The target was 8-oxo-dGTP diphosphatase from the Terrabacteria group.

Target sequence: MTVEHRVAAAVLVRDSHVLLCHRRADRAWYPDVWDFPGGHVEDGETVVDTVRRECREELGIAAAAAHRELARWVEADEDITFVQLLRWDGTPRNLAPEEHDDVRWFALAEAVDLTLPDPRYPGLLRRVLPAE

Starting minibinder, 94 residues: GLTIQEIFALFRARMHAIVERLKGLPPKEFRHEFKAHHKIALRDFLESLKENVGESPEVAEAVRNFGKQLVAELQAQLGGSPALQKIVLQIFHR

Predicted complex (target, then binder):
Amino acid sequence: MTVEHRVAAAVLVRDSHVLLCHRRADRAWYPDVWDFPGGHVEDGETVVDTVRRECREELGIAAAAAHRELARWVEADEDITFVQLLRWDGTPRNLAPEEHDDVRWFALAEAVDLTLPDPRYPGLLRRVLPAE
Amino acid sequence: GLTIQEIFALFRARMHAIVERLKGLPPKEFRHEFKAHHKIALRDFLESLKENVGESPEVAEAVRNFGKQLVAELQAQLGGSPALQKIVLQIFHR
């Protein structure tokens, strides 16, 4: 069985906050949820290549290669890897308004109460953010 | 001003034209070009919806349903090209 969607998601943490993007309500897939920036892995890319490219395209930041792979979830036709990027230049801003209508930093207590794409997201967030 | 159905029809026609123009390309080149053209077309589409129709839960639902239907139509246009069909789905999906 060939996975149709190979995805990499970027986890950005600074000052005990994580960056999330709010997917537009008119999106055909995963509408109206807070999710990590990211996208499909393209031919010839590693997952770290993917998240660095997507962060440049969606947020306008230049991430260094220094990273930590946090998790890889494989279900049905989707294979998603979560990659924490450890250093970057620039201030994140929404360069993909056709995909997201908000980009925002959240502390753990706030993030776990958001509408998220999967019930496993709070556990992932707890691994990268301090408890209050 | 334009109605929601006229805006849908314009976007549908534009996306079919893009796919028709690009369908002879190798998958890597197709992905690169389709992604670029789709981004511009989608921004124009969303701006037109905002200017002529406005925002509401009902409009969002209509756009979601239209998007799924359009992906299926573009994939049908690419019959015989599973690799290109996959790319179209991926670009619309995430």

Nothing here was measured; every structure and every effect on binding is a computed prediction.

With K35Y, in helix 2 of the binder, predicted binding suffered badly. K35 had formed salt bridges with target E42 and E57, despite lying near the target's positively charged R53. The mutant could not be placed reliably on the target, probably because a neutral ring cannot pair with those acids as lysine did. The starting design remained the current lead.

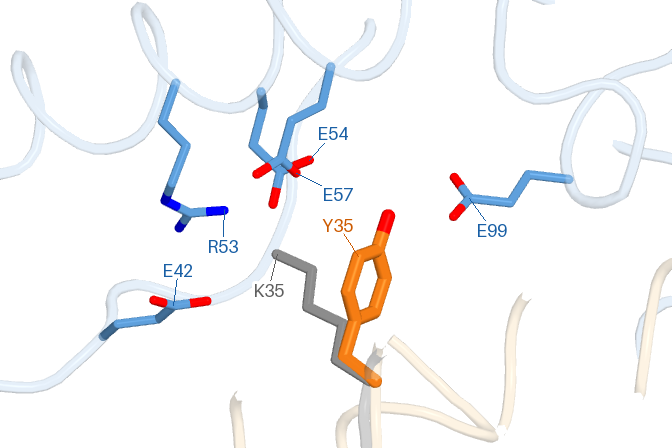
K35Y laid onto the earlier pose near target E42, R53 and E57, with the old side chain gray, the new one orange and target residues blue. Each close-up shows one of several predicted models, with close polar atoms joined by dashes; some don't hold up in repeat predictions, and the text doesn't count them.

R64F, in helix 3, made predicted binding much weaker. R64 had hydrogen-bonded to the backbone of target A25 and lain against D26, R27, A28 and P31 in the same loop. Phenylalanine has no side-chain donor for that bond, which may be part of why no dependable binding mode emerged.

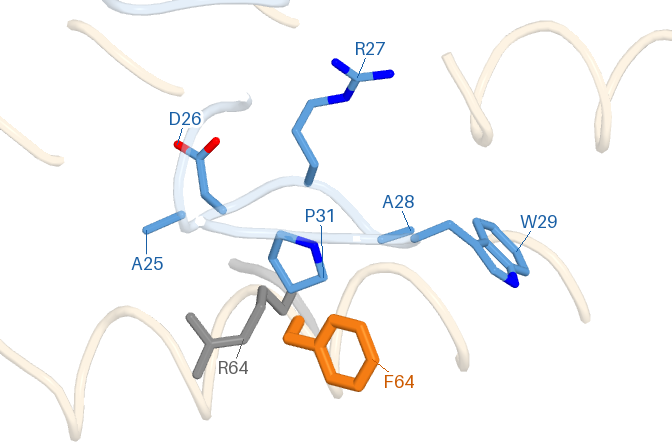
R64F beside the target loop containing A25, D26, R27, A28 and P31.

R43I, in helix 2, gave a binder predicted to be on par with the current lead. R43 had made a salt bridge with target E98, a hydrogen bond to the backbone of L95 and contact with P97, whereas isoleucine only grazed E98. Those arginine contacts therefore seemed dispensable, but the substitution brought no gain and was not kept.

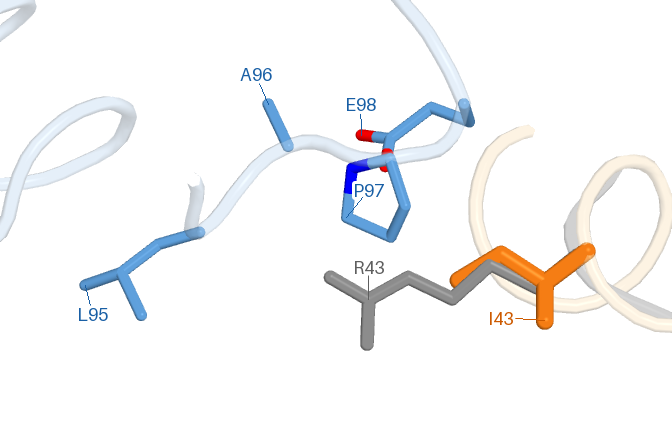
R43I with target L95, A96, P97 and E98.

Against the current lead, H93F in helix 4 was predicted to lose heavily on binding. H93 had nestled against target H5, W29 and Y30, with a backbone hydrogen bond to target R23. The mutant had no convincing placement, perhaps because the larger, rigid phenyl ring fitted poorly among these aromatic neighbors.

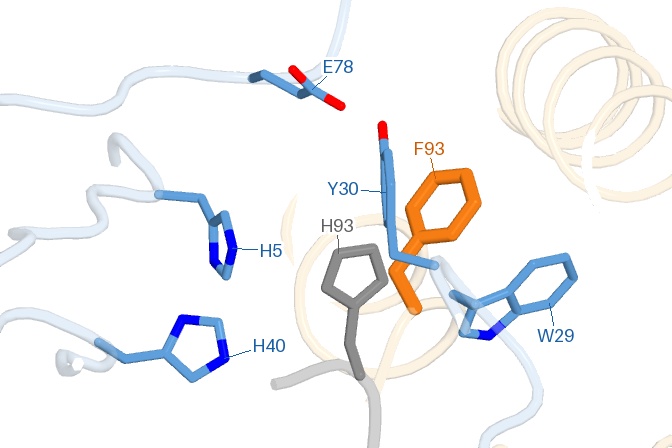
H93F among target H5, W29, Y30 and H40.

The next mutant modeled was L46R, in helix 2, and it appeared to impair binding severely. L46 had rested against target R24 and E98, and with arginine the complex was no longer well defined. Although E98 offered an opposite charge, repulsion from R24 may have outweighed it.

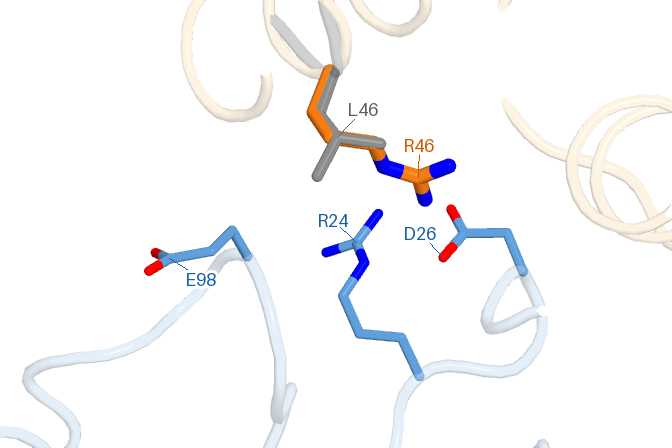
L46R overlaid on the earlier pose, with target R24, D26 and E98.

As for R31W, also in helix 2, predicted binding fell sharply. R31 had leaned on target E42 without forming a salt bridge. The mutant's position on the target was uncertain, but a flexible, positive side chain plausibly suited that acidic spot better than a bulky indole.

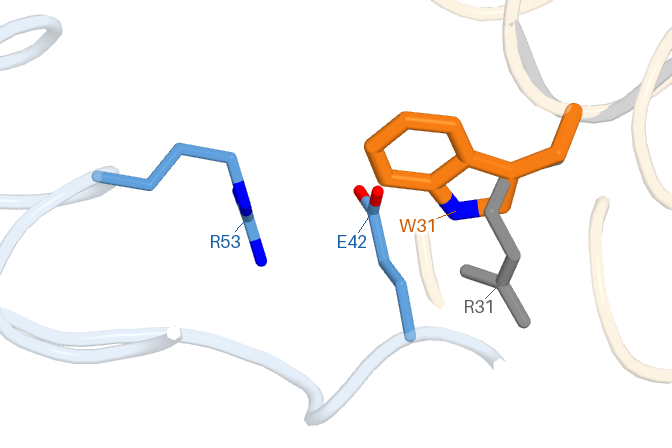
R31W superimposed on the earlier pose, near target E42 and R53.

R64L made modeled binding far weaker, and no reliable arrangement of the two chains was found. Leucine offered hydrocarbon surface but no polar tip to replace arginine's bond to the backbone of target A25. Its failure suggested that the trouble with phenylalanine went beyond ring bulk.

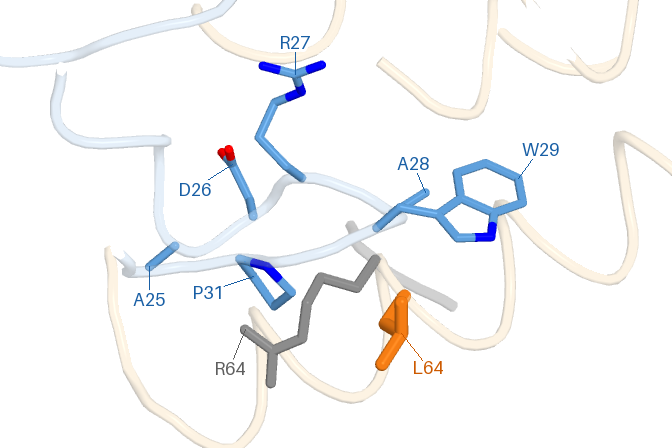
R64L alongside target A25 through W29 and P31.

H93N yielded what was predicted to be a much poorer binder than the current lead, with no trustworthy fit to the target. Asparagine can mimic some of histidine's hydrogen bonding, but this small, polar side chain probably offered too little surface to target H5, W29 and Y30.

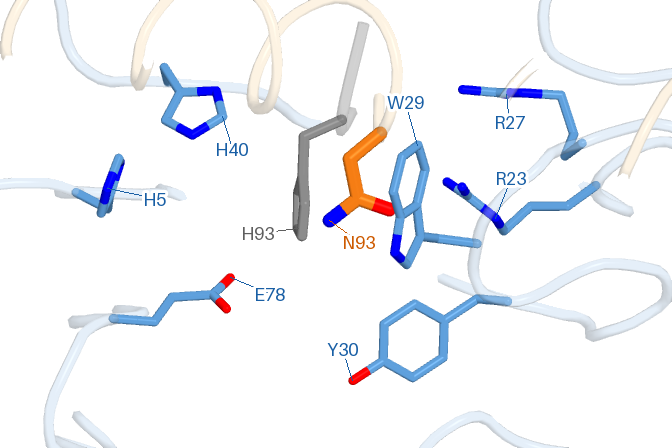
H93N with target H5, R23, W29 and Y30.

Against the current lead, H93L roughly tied on predicted binding. Leucine sat against target W29 and made backbone hydrogen bonds to R23 and R27, though histidine's contacts with H5 and Y30 were gone. Elsewhere, binder R43 and Q90 lost their hydrogen bonds to the backbones of target L95 and E4, respectively, and binder K86 lost contact with E4.

Taken with the phenylalanine and asparagine mutants, this suggested that position 93 needed a medium-sized side chain able to pack against W29. The current lead kept its histidine.

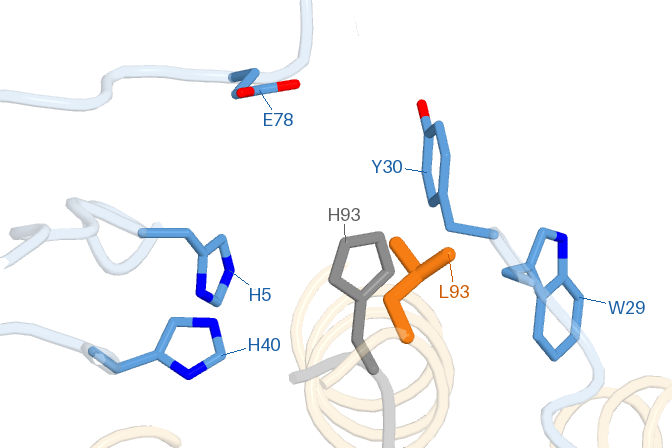
H93L near target H5, W29, Y30 and H40.

When R64M was modeled, it appeared to weaken binding greatly, leaving the binder without a settled position. Methionine is long and flexible like arginine, but it cannot donate a hydrogen bond to the backbone of target A25. Reach alone was apparently not enough for this loop.

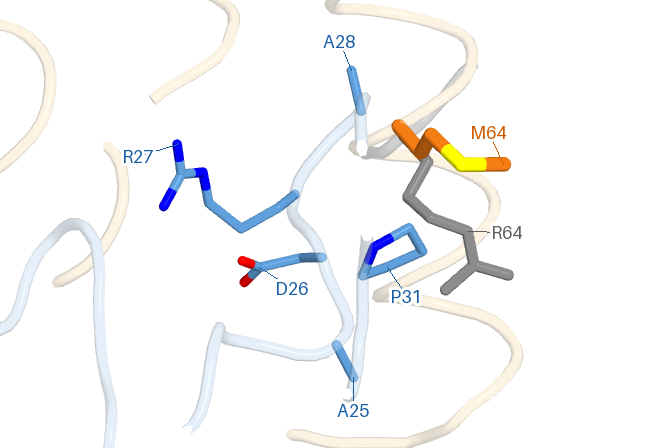
R64M laid onto the earlier pose, beside target A25 through A28 and P31.

With R64V, expected binding again suffered heavily, and the complex was too uncertain for new contacts to be read. Valine is short, nonpolar and branched close to the backbone, so it probably could neither bond to target A25 nor follow arginine's path along D26, R27, A28 and P31.

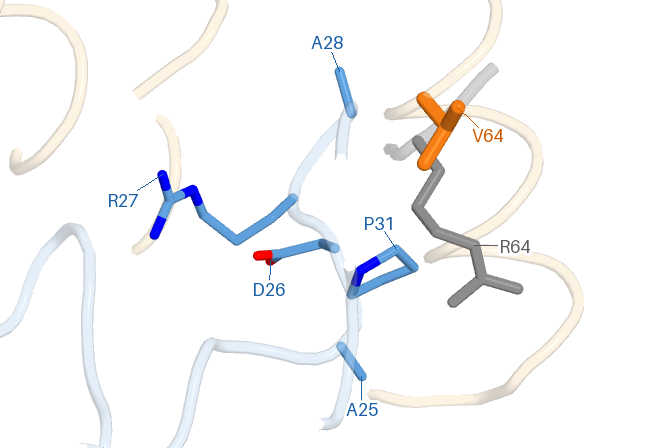
R64V with target A25, D26, R27, A28 and P31.

R64K made computed binding much weaker. Lysine preserved the positive charge and could in principle donate a hydrogen bond, yet the mutant found no credible docking position. Charge thus seemed insufficient, and the shape of arginine's flat, hydrogen-bonding end may have mattered more for meeting the backbone of target A25.

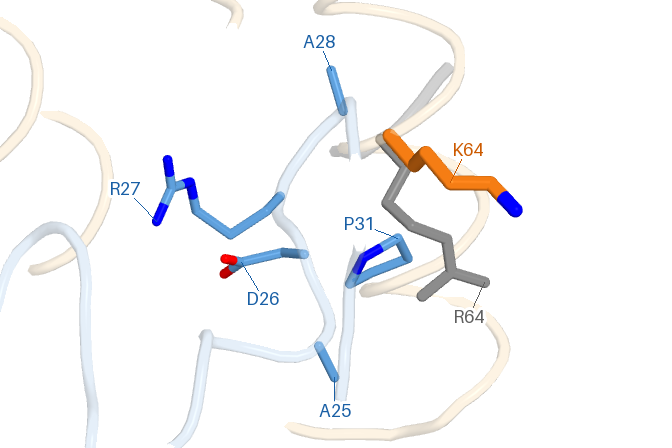
R64K next to target A25 through A28 and P31.

R94S, at the binder's C-terminus, gave a design predicted to bind far more poorly than the current lead. R94 had formed a salt bridge with target D35 and a backbone hydrogen bond to target R27. The mutant's placement was unresolved, possibly because a short, neutral serine could not tether the end of the chain to nearby acidic groups. The starting design was still the current lead.

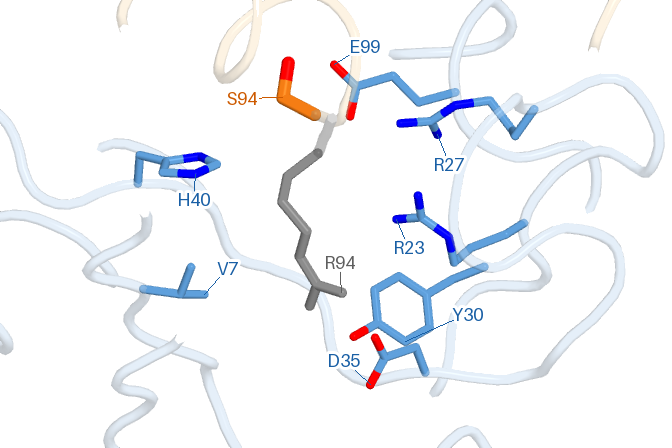
R94S overlaid on the earlier pose, with target R23, R27, D35 and E99.

Against the current lead, L46Y was predicted to win on binding. Tyrosine preserved leucine's contacts with target R24 and E98, and it also reached target D26, both touching it and forming a hydrogen bond. The ring probably maintained the packing while the hydroxyl added a polar link, without setting a positive charge beside R24 as arginine would. This mutant became the current lead.

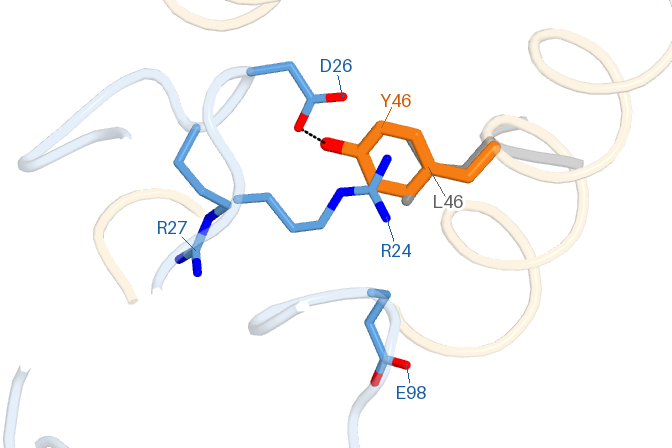
L46Y among target R24, D26, R27 and E98.

H38R, in helix 2, was modeled on top of L46Y, and it appeared to enhance binding. H38 had made no consistent contact with the target, whereas the longer arginine formed a salt bridge with target E99. There were costs: R38 lay near the like charge of target R27, and binder R94 gave up a salt bridge that it had made with E99 in the L46Y design. The new pairing seemed to outweigh both, and the current lead now carried L46Y and H38R.

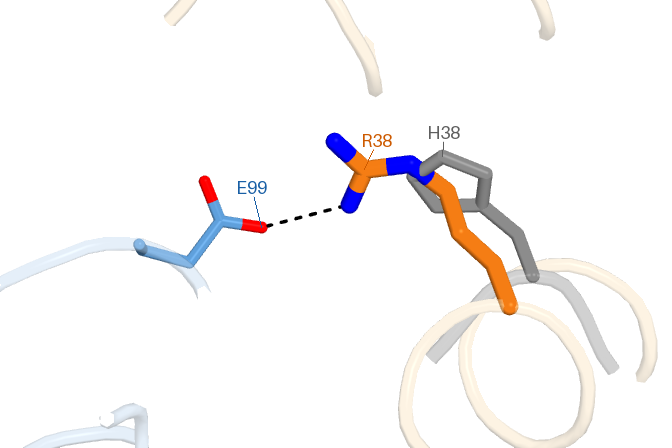
H38R with target E99.

On the matter of R64Q, predicted binding was essentially unaffected. Glutamine retained the hydrogen bond to the backbone of target A25 and the contacts with D26, R27 and P31, losing only A28. This suggested that a flat hydrogen-bond donor could serve without a charge. However, the other substitutions at position 64 had been made without Y46 and R38, which may have cushioned this one. It was not carried forward.

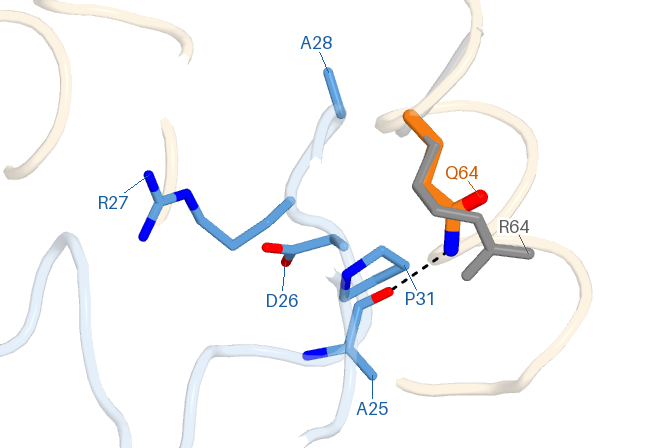
R64Q beside target A25, D26, R27, A28 and P31.

The best design overall combined H38R and L46Y. It was predicted to bind far better than the starting design, and its interface was modeled with confidence.

Final sequence: GLTIQEIFALFRARMHAIVERLKGLPPKEFRHEFKAHRKIALRDFYESLKENVGESPEVAEAVRNFGKQLVAELQAQLGGSPALQKIVLQIFHR

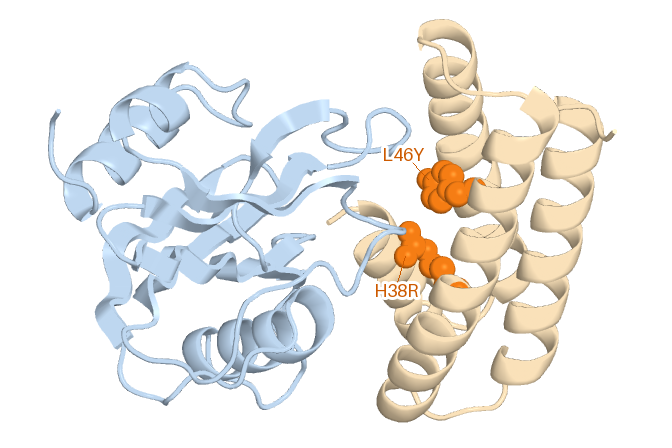
The whole final complex, with the target pale blue, the binder pale orange and the side chains from H38R and L46Y as orange spheres.

Against this target, the predictions favored a binder whose helix 2 presented long, positive side chains to acidic residues: R31 at target E42, K35 at E42 and E57, and R38 at E99. At binder position 46 they favored tyrosine, which could lie against target R24 and E98 while hydrogen-bonding to D26. Binder R43 could be exchanged for isoleucine at little predicted cost, despite its salt bridge.

Elsewhere on the binder, the predictions favored a side chain at position 64 that bonded to the backbone of target A25, either arginine or, at least alongside Y46 and R38, glutamine. Position 93 accepted histidine or leucine against target W29, and position 94 did far better with arginine than with serine. The choices they weighed against were tryptophan at 31, tyrosine at 35, arginine at 46, lysine or nonpolar side chains at 64, and phenylalanine or asparagine at 93.